One tryptophan, the only one in this target, stands on a helix whose neighbouring turns are crowded with glutamate and aspartate. A binder here meets a broad aromatic ring beside a strongly negative surface. The target is tail assembly chaperone G from a phage, with its sequence assigned to Staphylococcaceae; the binder is a nanobody. Nobody has made or tested any binder described here: structures and effects on binding alike are computed predictions.

Target sequence: MANKLKRNYIQLVESVNENGEPEFETYLTPHFIPSSLWYESIDTLEEIEVMEEKLQREYKEAEKTGNFEGLKSSTALMKEQMDMLMDTVVKIYGKQFTKKDLKEKLHAPGMIEELRDQVSFIAMGQQDEATKKFVESQS
Starting nanobody: DVQLQESGGGLVQAGGSLRLSCAASGSISDFVSMGWWRQAPGKEREFVARIIDGVITDLADSVKGRFTISIDSAENTLALQMNRLKPEDTAVYYCFALDWHPYWGQGTQVTVSS

Co-folded model of the target and the binder:
Amino acid sequence: MANKLKRNYIQLVESVNENGEPEFETYLTPHFIPSSLWYESIDTLEEIEVMEEKLQREYKEAEKTGNFEGLKSSTALMKEQMDMLMDTVVKIYGKQFTKKDLKEKLHAPGMIEELRDQVSFIAMGQQDEATKKFVESQS
Amino acid sequence: DVQLQESGGGLVQAGGSLRLSCAASGSISDFVSMGWWRQAPGKEREFVARIIDGVITDLADSVKGRFTISIDSAENTLALQMNRLKPEDTAVYYCFALDWHPYWGQGTQVTVSS
């Protein structure tokens, strides 16, 4: 049974109004997402998990030996993961915004979770009802 | 939660074959990606093979033509057939599955002697 192409959205803060309230620009995923982006989304998620596994394993080994030299910090890992996710999200959105735009305009609390959800949406091909209604309202 | 259990590892001479299996506690059709990664001592964990959406196979260049990945729906298992094994294939092989959450198996040792 053929379904319409599922779309997602992301909101970036474009300005702050006179009342101190953020004003958002809403971007929708393109009407067509090529299979290469689907594969790339899966690749990004898997590589991120391998990076997590590596850090956890190195930490467990360091705890056994007492040697923490050369270990990447959790903050450094998070920055690498965000960079990878941002690169993929820019492509998913057809470059309607840049990586610099994401760094400056995506709300920081929960940013990595939001970026991961954006990539997962493409990889899993699922759309919840709230997202569907919001996307439809942006016609 | 999903649990993955690998089996079929062991010691084999170069040129030999092994078949790895990964049993999942949930239906394997629910994952967008299932596959195998491997890690040799002192090296990074590296991609070996995967099945995307149950039908699209993808293999690392180093194993193309020698390894085959498949799903046994009746047994609810993922399999990796490894032929013409080389000492460089020596590693711990991990089953991996992805839906909204990633899942790893505990790993099974494959040792290829010259």
């Amino acid at each position: 049974m053929a379904n319409k192409l599922k779309r997602n959205y992301i909101q970036l803060v474009e300005s702050v109004n006179e009342n101190g309230e953020p004003e958002f620009e809403t971007y929708l995923t393109p009407h067509f997402i090529p299979s290469s982006l689907w594969y790339e989304s899966i690749d990004t998620l898997e590589e991120i998990e391998v990076m997590e596994e590596k850090l956890q394993r190195e930490y467990k080994e360091a705890e056994k030996t007492g040697n923490f030299e050369g270990l990447k910090s959790s903050t450094a890992l998070m920055k690498e993961q965000m960079d990878m996710l941002m690169d993929t999200v820019v492509k998913i959105y057809g470059k309607q915004f840049t990586k610099k735009d994401l760094k400056e305009k995506l709300h920081a609390p929960g940013m990595i979770e939001e970026l991961r959800d954006q990539v997962s949406f493409i990889a899993m091909g699922q759309q919840d009802e709230a997202t569907k209604k919001f996307v439809e309202s942006q016609s | 939660d999903v649990q993955l259990q690998e089996s079929g590892g062991g010691l084999v001479q170069a040129g030999g074959s092994l078949r790895l299996s990964c049993a999942a506690s949930g239906s394997i059709s629910d994952f967008v990606s299932m596959g195998w990664w491997r890690q040799a001592p002192g090296k990074e964990r590296e991609f070996v093979a995967r099945i995307i959406d149950g039908v699209i196979t993808d293999l690392a260049d180093s194993v193309k033509g020698r390894f085959t990945i498949s799903i046994d729906s009746a047994e609810n298992t993922l399999a990796l057939q490894m032929n013409r094994l080389k000492p460089e294939d020596t590693a711990v092989y991990y089953c991996f599955a992805l839906d909204w959450h990633p899942y790893w198996g505990q790993g099974t040792q494959v040792t290829v002697s010259s």

Residues are numbered sequentially along each chain, not by an antibody scheme. In the starting model, the binder's first loop (CDR1) and second loop (CDR2) lie near the target's Trp38 and Glu46, while the third (CDR3) reaches Leu45, Glu49 and Met124. Framework residues add contacts, including a salt bridge from the binder's Arg45 to the target's Glu53.

A mutant of the starting design carries two substitutions, Ser33Met in CDR1 and Asp53Ile in CDR2. Ser33 hydrogen-bonds to the target's Glu46, and Asp53 packs against the target's Trp38. What happens when both become greasy?

Prediction: The mutant ranks far lower, so the starting design remains the best design so far. The model gives no trustworthy placement for either new side chain. Methionine cannot replace serine's hydrogen bond, which may contribute, but the pair leaves the blame unassigned.

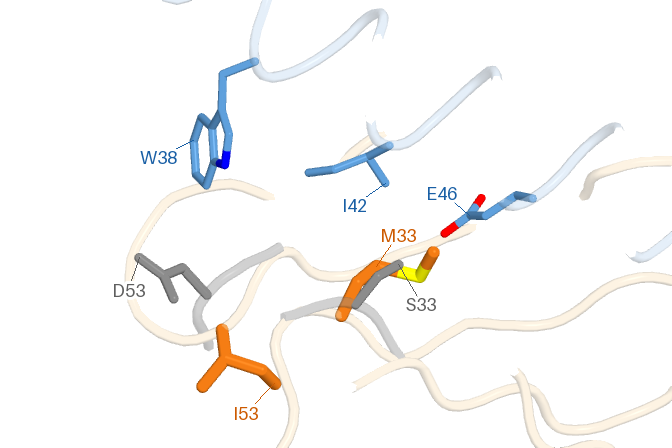
Ser33Met and Asp53Ile on the earlier design's pose, with old side chains gray, new ones orange, and the target's Trp38, Ile42 and Glu46 blue. These views use one predicted model apiece and draw its polar contacts as dashes; the discussion ignores those that don't recur across predictions.

Leu98, in CDR3, packs against the target's Leu45. How does the design respond to Leu98Phe, which keeps the side chain nonpolar but makes it larger and aromatic?

Prediction: This substitution is predicted to be strongly deleterious, and the best design so far stands. The new ring has no reliably modelled position, so its contacts cannot be read. One plausible reason is size: the space that suits leucine may not suit phenylalanine.

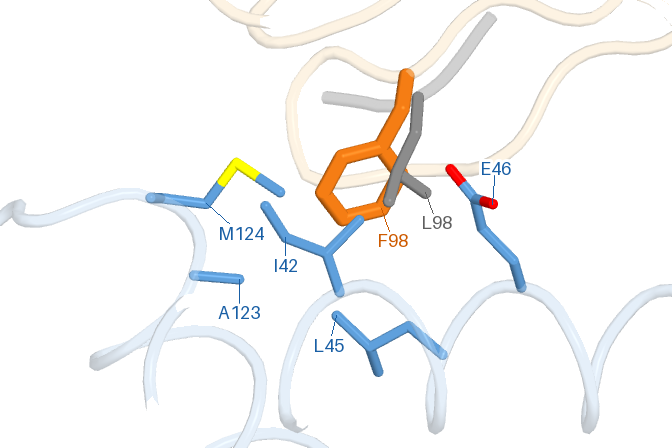
Leu98Phe on the earlier design's pose, with the target's Ile42, Leu45, Glu46, Ala123 and Met124.

Two CDR2 substitutions come together: Arg50Gly and Ile56Thr. Arg50 forms salt bridges with the target's Asp43 and Glu46; Ile56 packs on the target's Trp38 and Tyr39. Can the loop do without both side chains?

Prediction: The mutant ranks far lower and is not carried forward. Neither replacement is placed with confidence. Glycine removes a positive charge facing two acids, a likely cost, while threonine is more polar than isoleucine; the result does not separate the two effects.

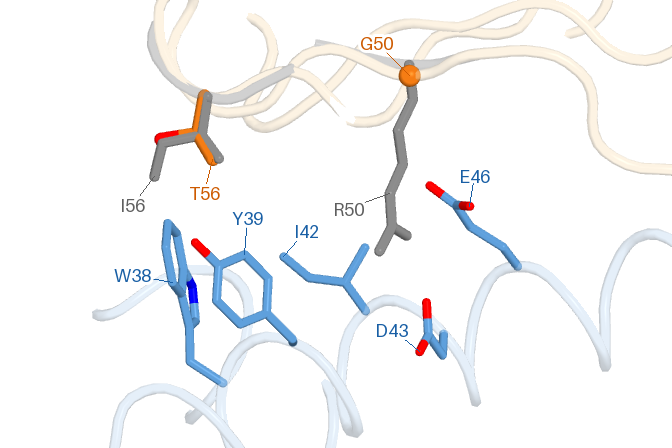
Arg50Gly and Ile56Thr on the earlier design's pose, with the target's Trp38, Tyr39, Ile42, Asp43 and Glu46.

The next mutant of the best design so far combines Ser33Arg in CDR1 with Leu98His in CDR3. Ser33 hydrogen-bonds to the target's Glu46, and Leu98 packs on the target's Leu45. Does extra positive charge pay near so many acids?

Prediction: Together these substitutions are predicted to be highly deleterious, leaving the best design so far unchanged. The model commits to no position for either residue. Opposite charge alone evidently does not guarantee a gain; arginine is also much bulkier than serine, and histidine is more polar than leucine.

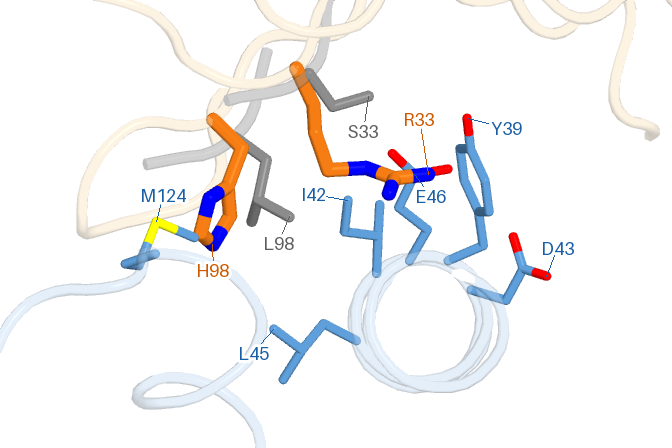
Ser33Arg and Leu98His on the earlier design's pose, with the target's Tyr39, Ile42, Asp43, Leu45, Glu46 and Met124.

Phe96, in CDR3, lies against the target's Glu46 and Glu49. What does Phe96Ile do, trading an aromatic ring for a smaller, branched side chain?

Prediction: The mutant ranks far below the best design so far, which is retained. Isoleucine's contacts are not confidently resolved. Because both residues are nonpolar, the likelier losses are the ring and its breadth.

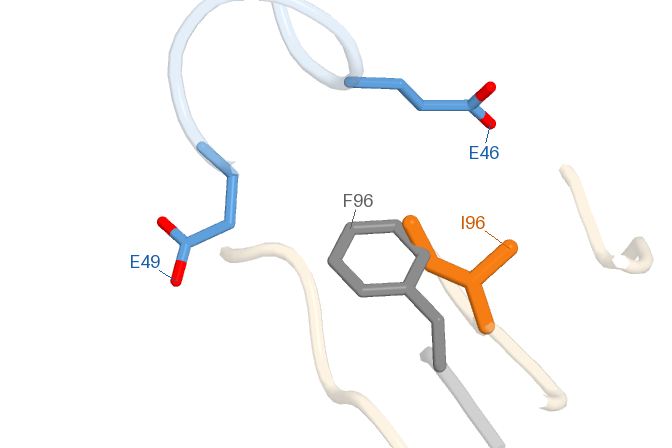
Phe96Ile beside the target's Glu46 and Glu49.

In CDR2, Ile56 packs on the target's Trp38 and Tyr39. Ile56Leu keeps the same atoms in a different branching pattern. Is that difference enough to matter?

Prediction: It is, by a wide margin: the substitution is predicted to be deleterious and is dropped. No dependable pose shows where leucine goes. With size and polarity nearly constant, side-chain shape is the probable reason.

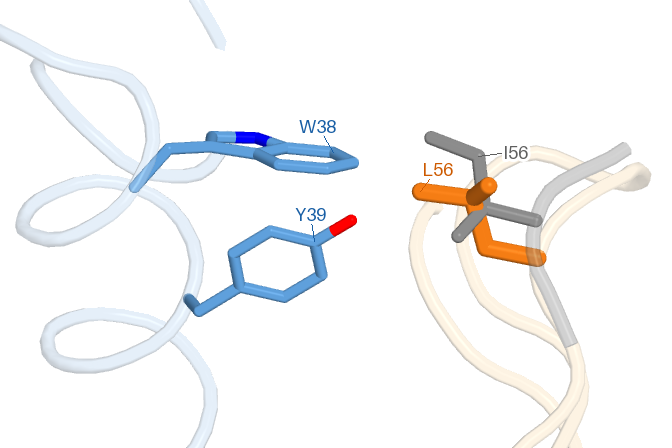
Ile56Leu beside the target's Trp38 and Tyr39.

Arg50, in CDR2, makes salt bridges to the target's Asp43 and Glu46. Arg50Lys preserves the positive charge on a different side chain. Is arginine itself required?

Prediction: The substitution is predicted to be neutral, ranking about level, so arginine stays in the best design so far. Lysine keeps salt bridges to both target acids. Positive charge is probably the feature that counts.

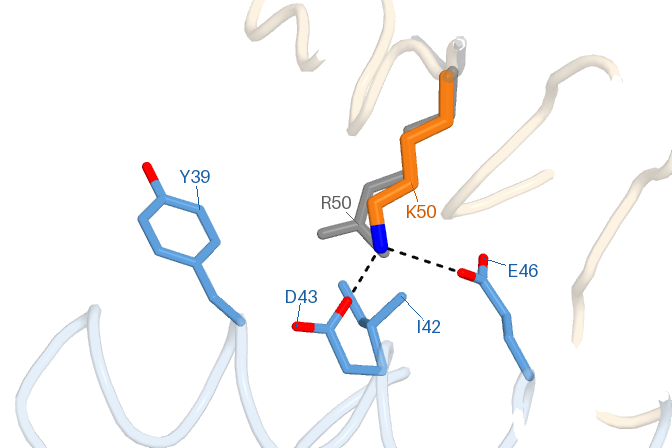
Arg50Lys with the target's Tyr39, Ile42, Asp43 and Glu46.

Ser33His changes CDR1 alone. The serine it replaces hydrogen-bonds to the target's Glu46. Can histidine, also polar, take over?

Prediction: The mutant ranks far lower, and serine is kept. Histidine's placement is too uncertain to show whether any bond to Glu46 survives. Its larger size is a reasonable suspect, since polarity is not lost.

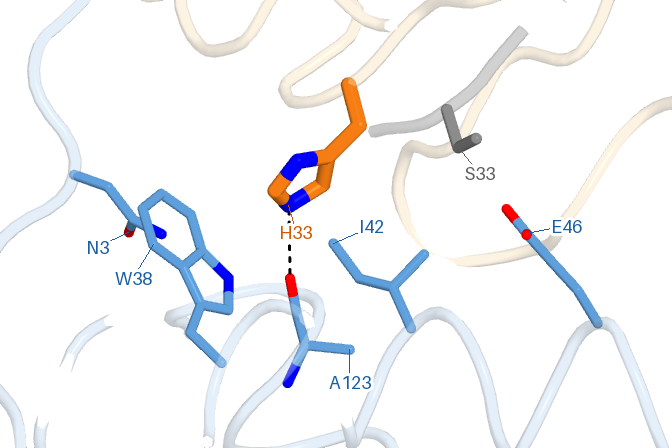
Ser33His with the target's Asn3, Trp38, Ile42, Glu46 and Ala123.

Position 50 of CDR2 is changed again, by Arg50Tyr. Arginine there pairs with the target's Asp43 and Glu46. Could a large aromatic residue serve instead?

Prediction: The substitution is predicted to be severely deleterious; Arg50 remains. Tyrosine has no confidently modelled contacts. It is large and can hydrogen-bond, but it lacks the positive charge that would answer the two acids, which probably explains much of the drop.

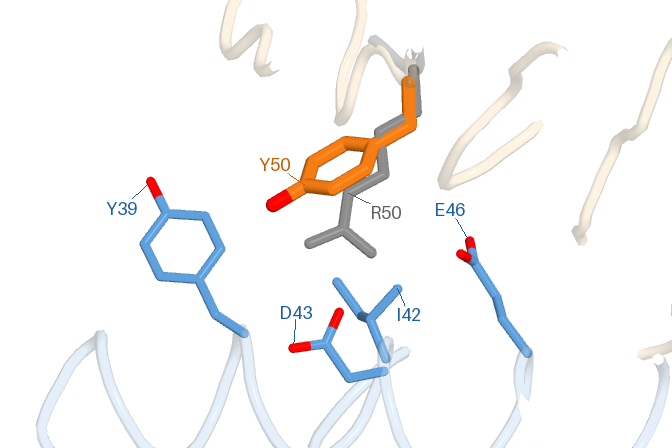
Arg50Tyr on the earlier design's pose, with the target's Tyr39, Ile42, Asp43 and Glu46.

Asp53, in CDR2, packs against the target's Trp38. Asp53Glu retains the negative charge and lengthens the side chain slightly. Does the tryptophan tolerate it?

Prediction: The mutant ranks lower, though the fall is less extreme than many others, and the best design so far is kept. The model does not settle where glutamate sits. As the charge is unchanged, the added length is the likely problem.

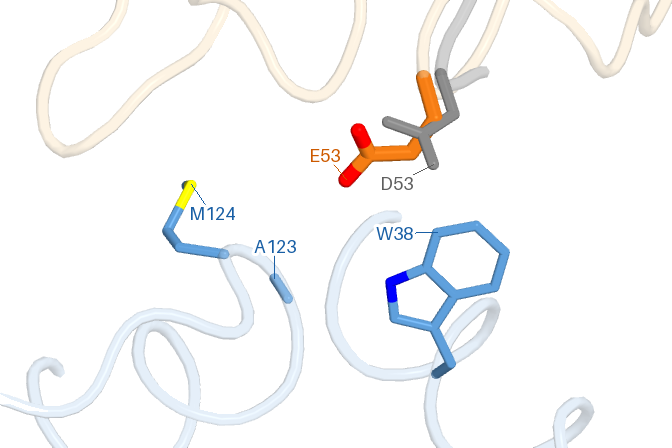
Asp53Glu with the target's Trp38, Ala123 and Met124.

Ile52, also in CDR2, packs on the target's Trp38, Tyr39 and Ile42. What follows from Ile52Leu, another exchange of one branched nonpolar side chain for another?

Prediction: This mutant ranks higher and becomes the best design so far. Leu52 touches the same three target residues, and the binder's Val32 now also packs on Trp38. A slightly better nonpolar fit is possible, but the contacts explain the gain only in part.

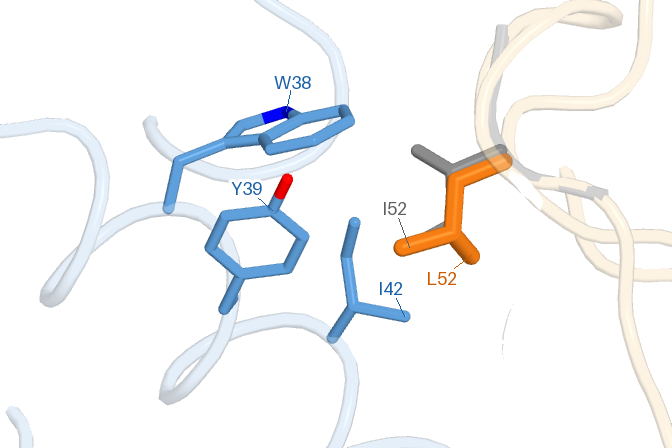
Ile52Leu with the target's Trp38, Tyr39 and Ile42.

With Leu52 in place, Thr57Ile alters the far end of CDR2. Thr57 makes no lasting contact with the target. Does a greasier residue find one?

Prediction: No; the substitution is predicted to be neutral, and Thr57 is retained. Isoleucine makes no steady target contact either, which fits the absence of any real change.

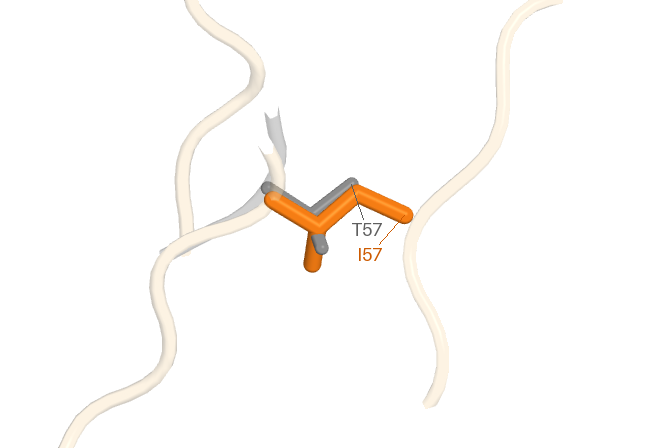
Thr57Ile, with no target residue close enough to be drawn.

Two neighbours in CDR2 change at once, Asp53Leu and Ile56Leu, in the design carrying Leu52. Asp53 packs on the target's Trp38; Ile56 packs on Trp38 and Tyr39. Would two leucines grip this aromatic pair?

Prediction: The mutant ranks far lower and is set aside. Neither leucine has a credible modelled position. Leucine differs from aspartate in charge and from isoleucine in shape, and either could hurt; this combination cannot apportion the loss.

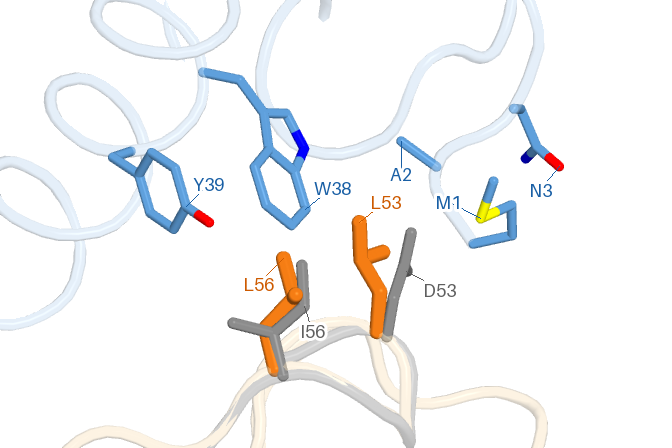
Asp53Leu and Ile56Leu on the earlier design's pose, with the target's Met1, Ala2, Asn3, Trp38 and Tyr39.

Ile28Val in CDR1 is paired with Pro102Phe in CDR3, again on the Leu52 background. Ile28 has no steady target contact, whereas Pro102 packs on the target's Glu49. What does the pair do?

Prediction: The mutant ranks far higher, and both substitutions join Leu52 in the best design so far. Phe102 packs on the target's Glu46 as well as Glu49, while Val28 still touches nothing steadily. Elsewhere, the backbone of the binder's Trp100 gains a hydrogen bond to the target's Arg116. The larger side chain at 102 may help, though the pair does not isolate its effect.

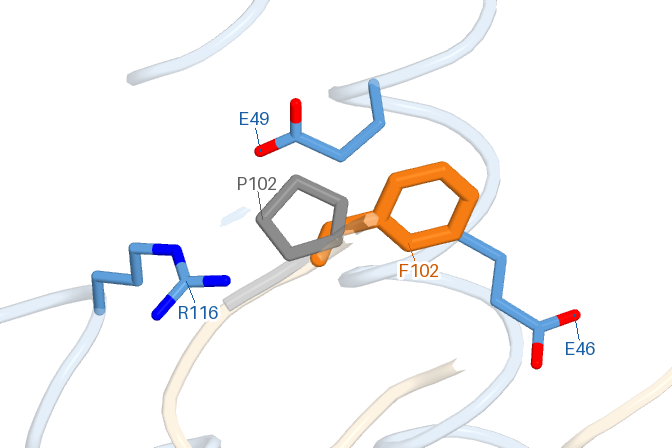
Pro102Phe with the target's Glu46, Glu49 and Arg116.

Starting from that design, a mutant joins Asp53Pro in CDR2 to Phe96Ser in CDR3. Asp53 packs on the target's Trp38 and Phe96 on the target's Glu46. How much do these two contacts matter together?

Prediction: The mutant ranks lower, so neither substitution is kept. Both new residues lack steady target contacts. The binder's Val55 now packs on Trp38, but Ile56 no longer does. Serine's loss of the aromatic surface is one possible cause; proline's share remains unknown.

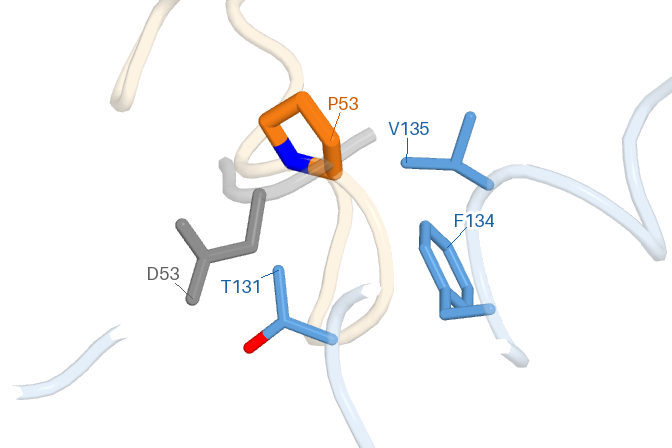
Asp53Pro, with the old binder laid onto the new pose and the target's Thr131, Phe134 and Val135 drawn.

Phe102, in CDR3, packs on the target's Glu46 and Glu49. Phe102Met swaps the ring for a flexible nonpolar chain, with Val28 and Leu52 held constant. Is nonpolar character sufficient?

Prediction: The substitution is predicted to be deleterious, and Phe102 stays. Methionine still packs on both glutamates, so the contact list does not account for the drop. The binder's Arg45 also comes near the target's Arg57, a like-charge approach. Losing the aromatic ring is a plausible reason.

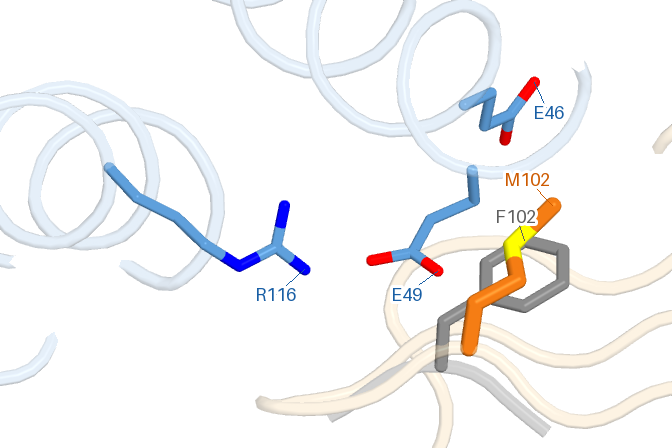
Phe102Met with the target's Glu46, Glu49 and Arg116.

Arg50Ser in CDR2 accompanies Asp99Asn in CDR3. In the best design so far, Arg50 forms salt bridges with the target's Asp43 and Glu46, and Asp99 packs on the target's Met124. Can both positions lose their charge?

Prediction: The mutant ranks far lower and is rejected. The modelled positions of serine and asparagine are not reliable. Loss of the positive charge at 50 is a likely contributor, but the role of Asp99Asn cannot be separated.

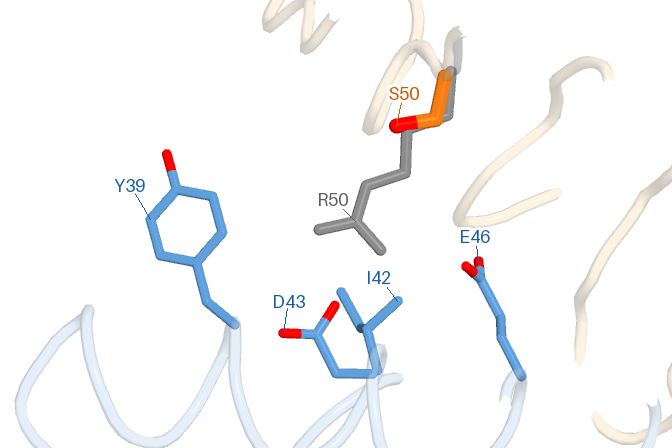
Arg50Ser on the earlier design's pose, with the target's Tyr39, Ile42, Asp43 and Glu46.

The overall best design therefore carries Ile28Val, Ile52Leu and Pro102Phe. It ranks far above the starting design, and its predicted interface is held with moderate confidence.

Best nanobody: DVQLQESGGGLVQAGGSLRLSCAASGSVSDFVSMGWWRQAPGKEREFVARILDGVITDLADSVKGRFTISIDSAENTLALQMNRLKPEDTAVYYCFALDWHFYWGQGTQVTVSS

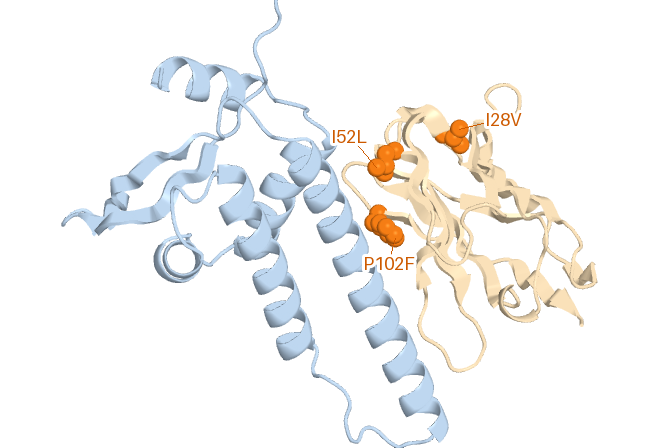
The whole final complex, target pale blue and binder pale orange, with side chains that differ from the start as orange spheres.

What does this target want from a binder? At position 50, the predictions favor a positive charge facing Asp43 and Glu46: arginine and lysine rank alike, tyrosine alone ranks far lower, and glycine and serine fail only in combinations. At 33, they favor small, polar serine near Glu46; histidine alone is costly, and the arginine and methionine pairs agree without proving the point.

Around the target's Trp38, shape matters as well as greasiness. The predictions favor leucine at 52 and isoleucine at 56, so the two residues are not interchangeable from one position to the next. Aspartate is favored at 53: glutamate alone ranks lower, while isoleucine, leucine and proline were seen only alongside other changes.

In CDR3, leucine is favored at 98, against Leu45, and phenylalanine at 96, beside the glutamates. Phenylalanine is also favored at 102; it outranks methionine directly, but its advantage over proline was seen only together with Ile28Val. Position 57 appears tolerant of isoleucine, and the importance of Asp99 is unresolved.

The choices to avoid are an uncharged residue at 50, bulk at 33, and loss of the aromatic ring at 96 or 102. Adding charge or grease without regard to fit finds no support in these predictions.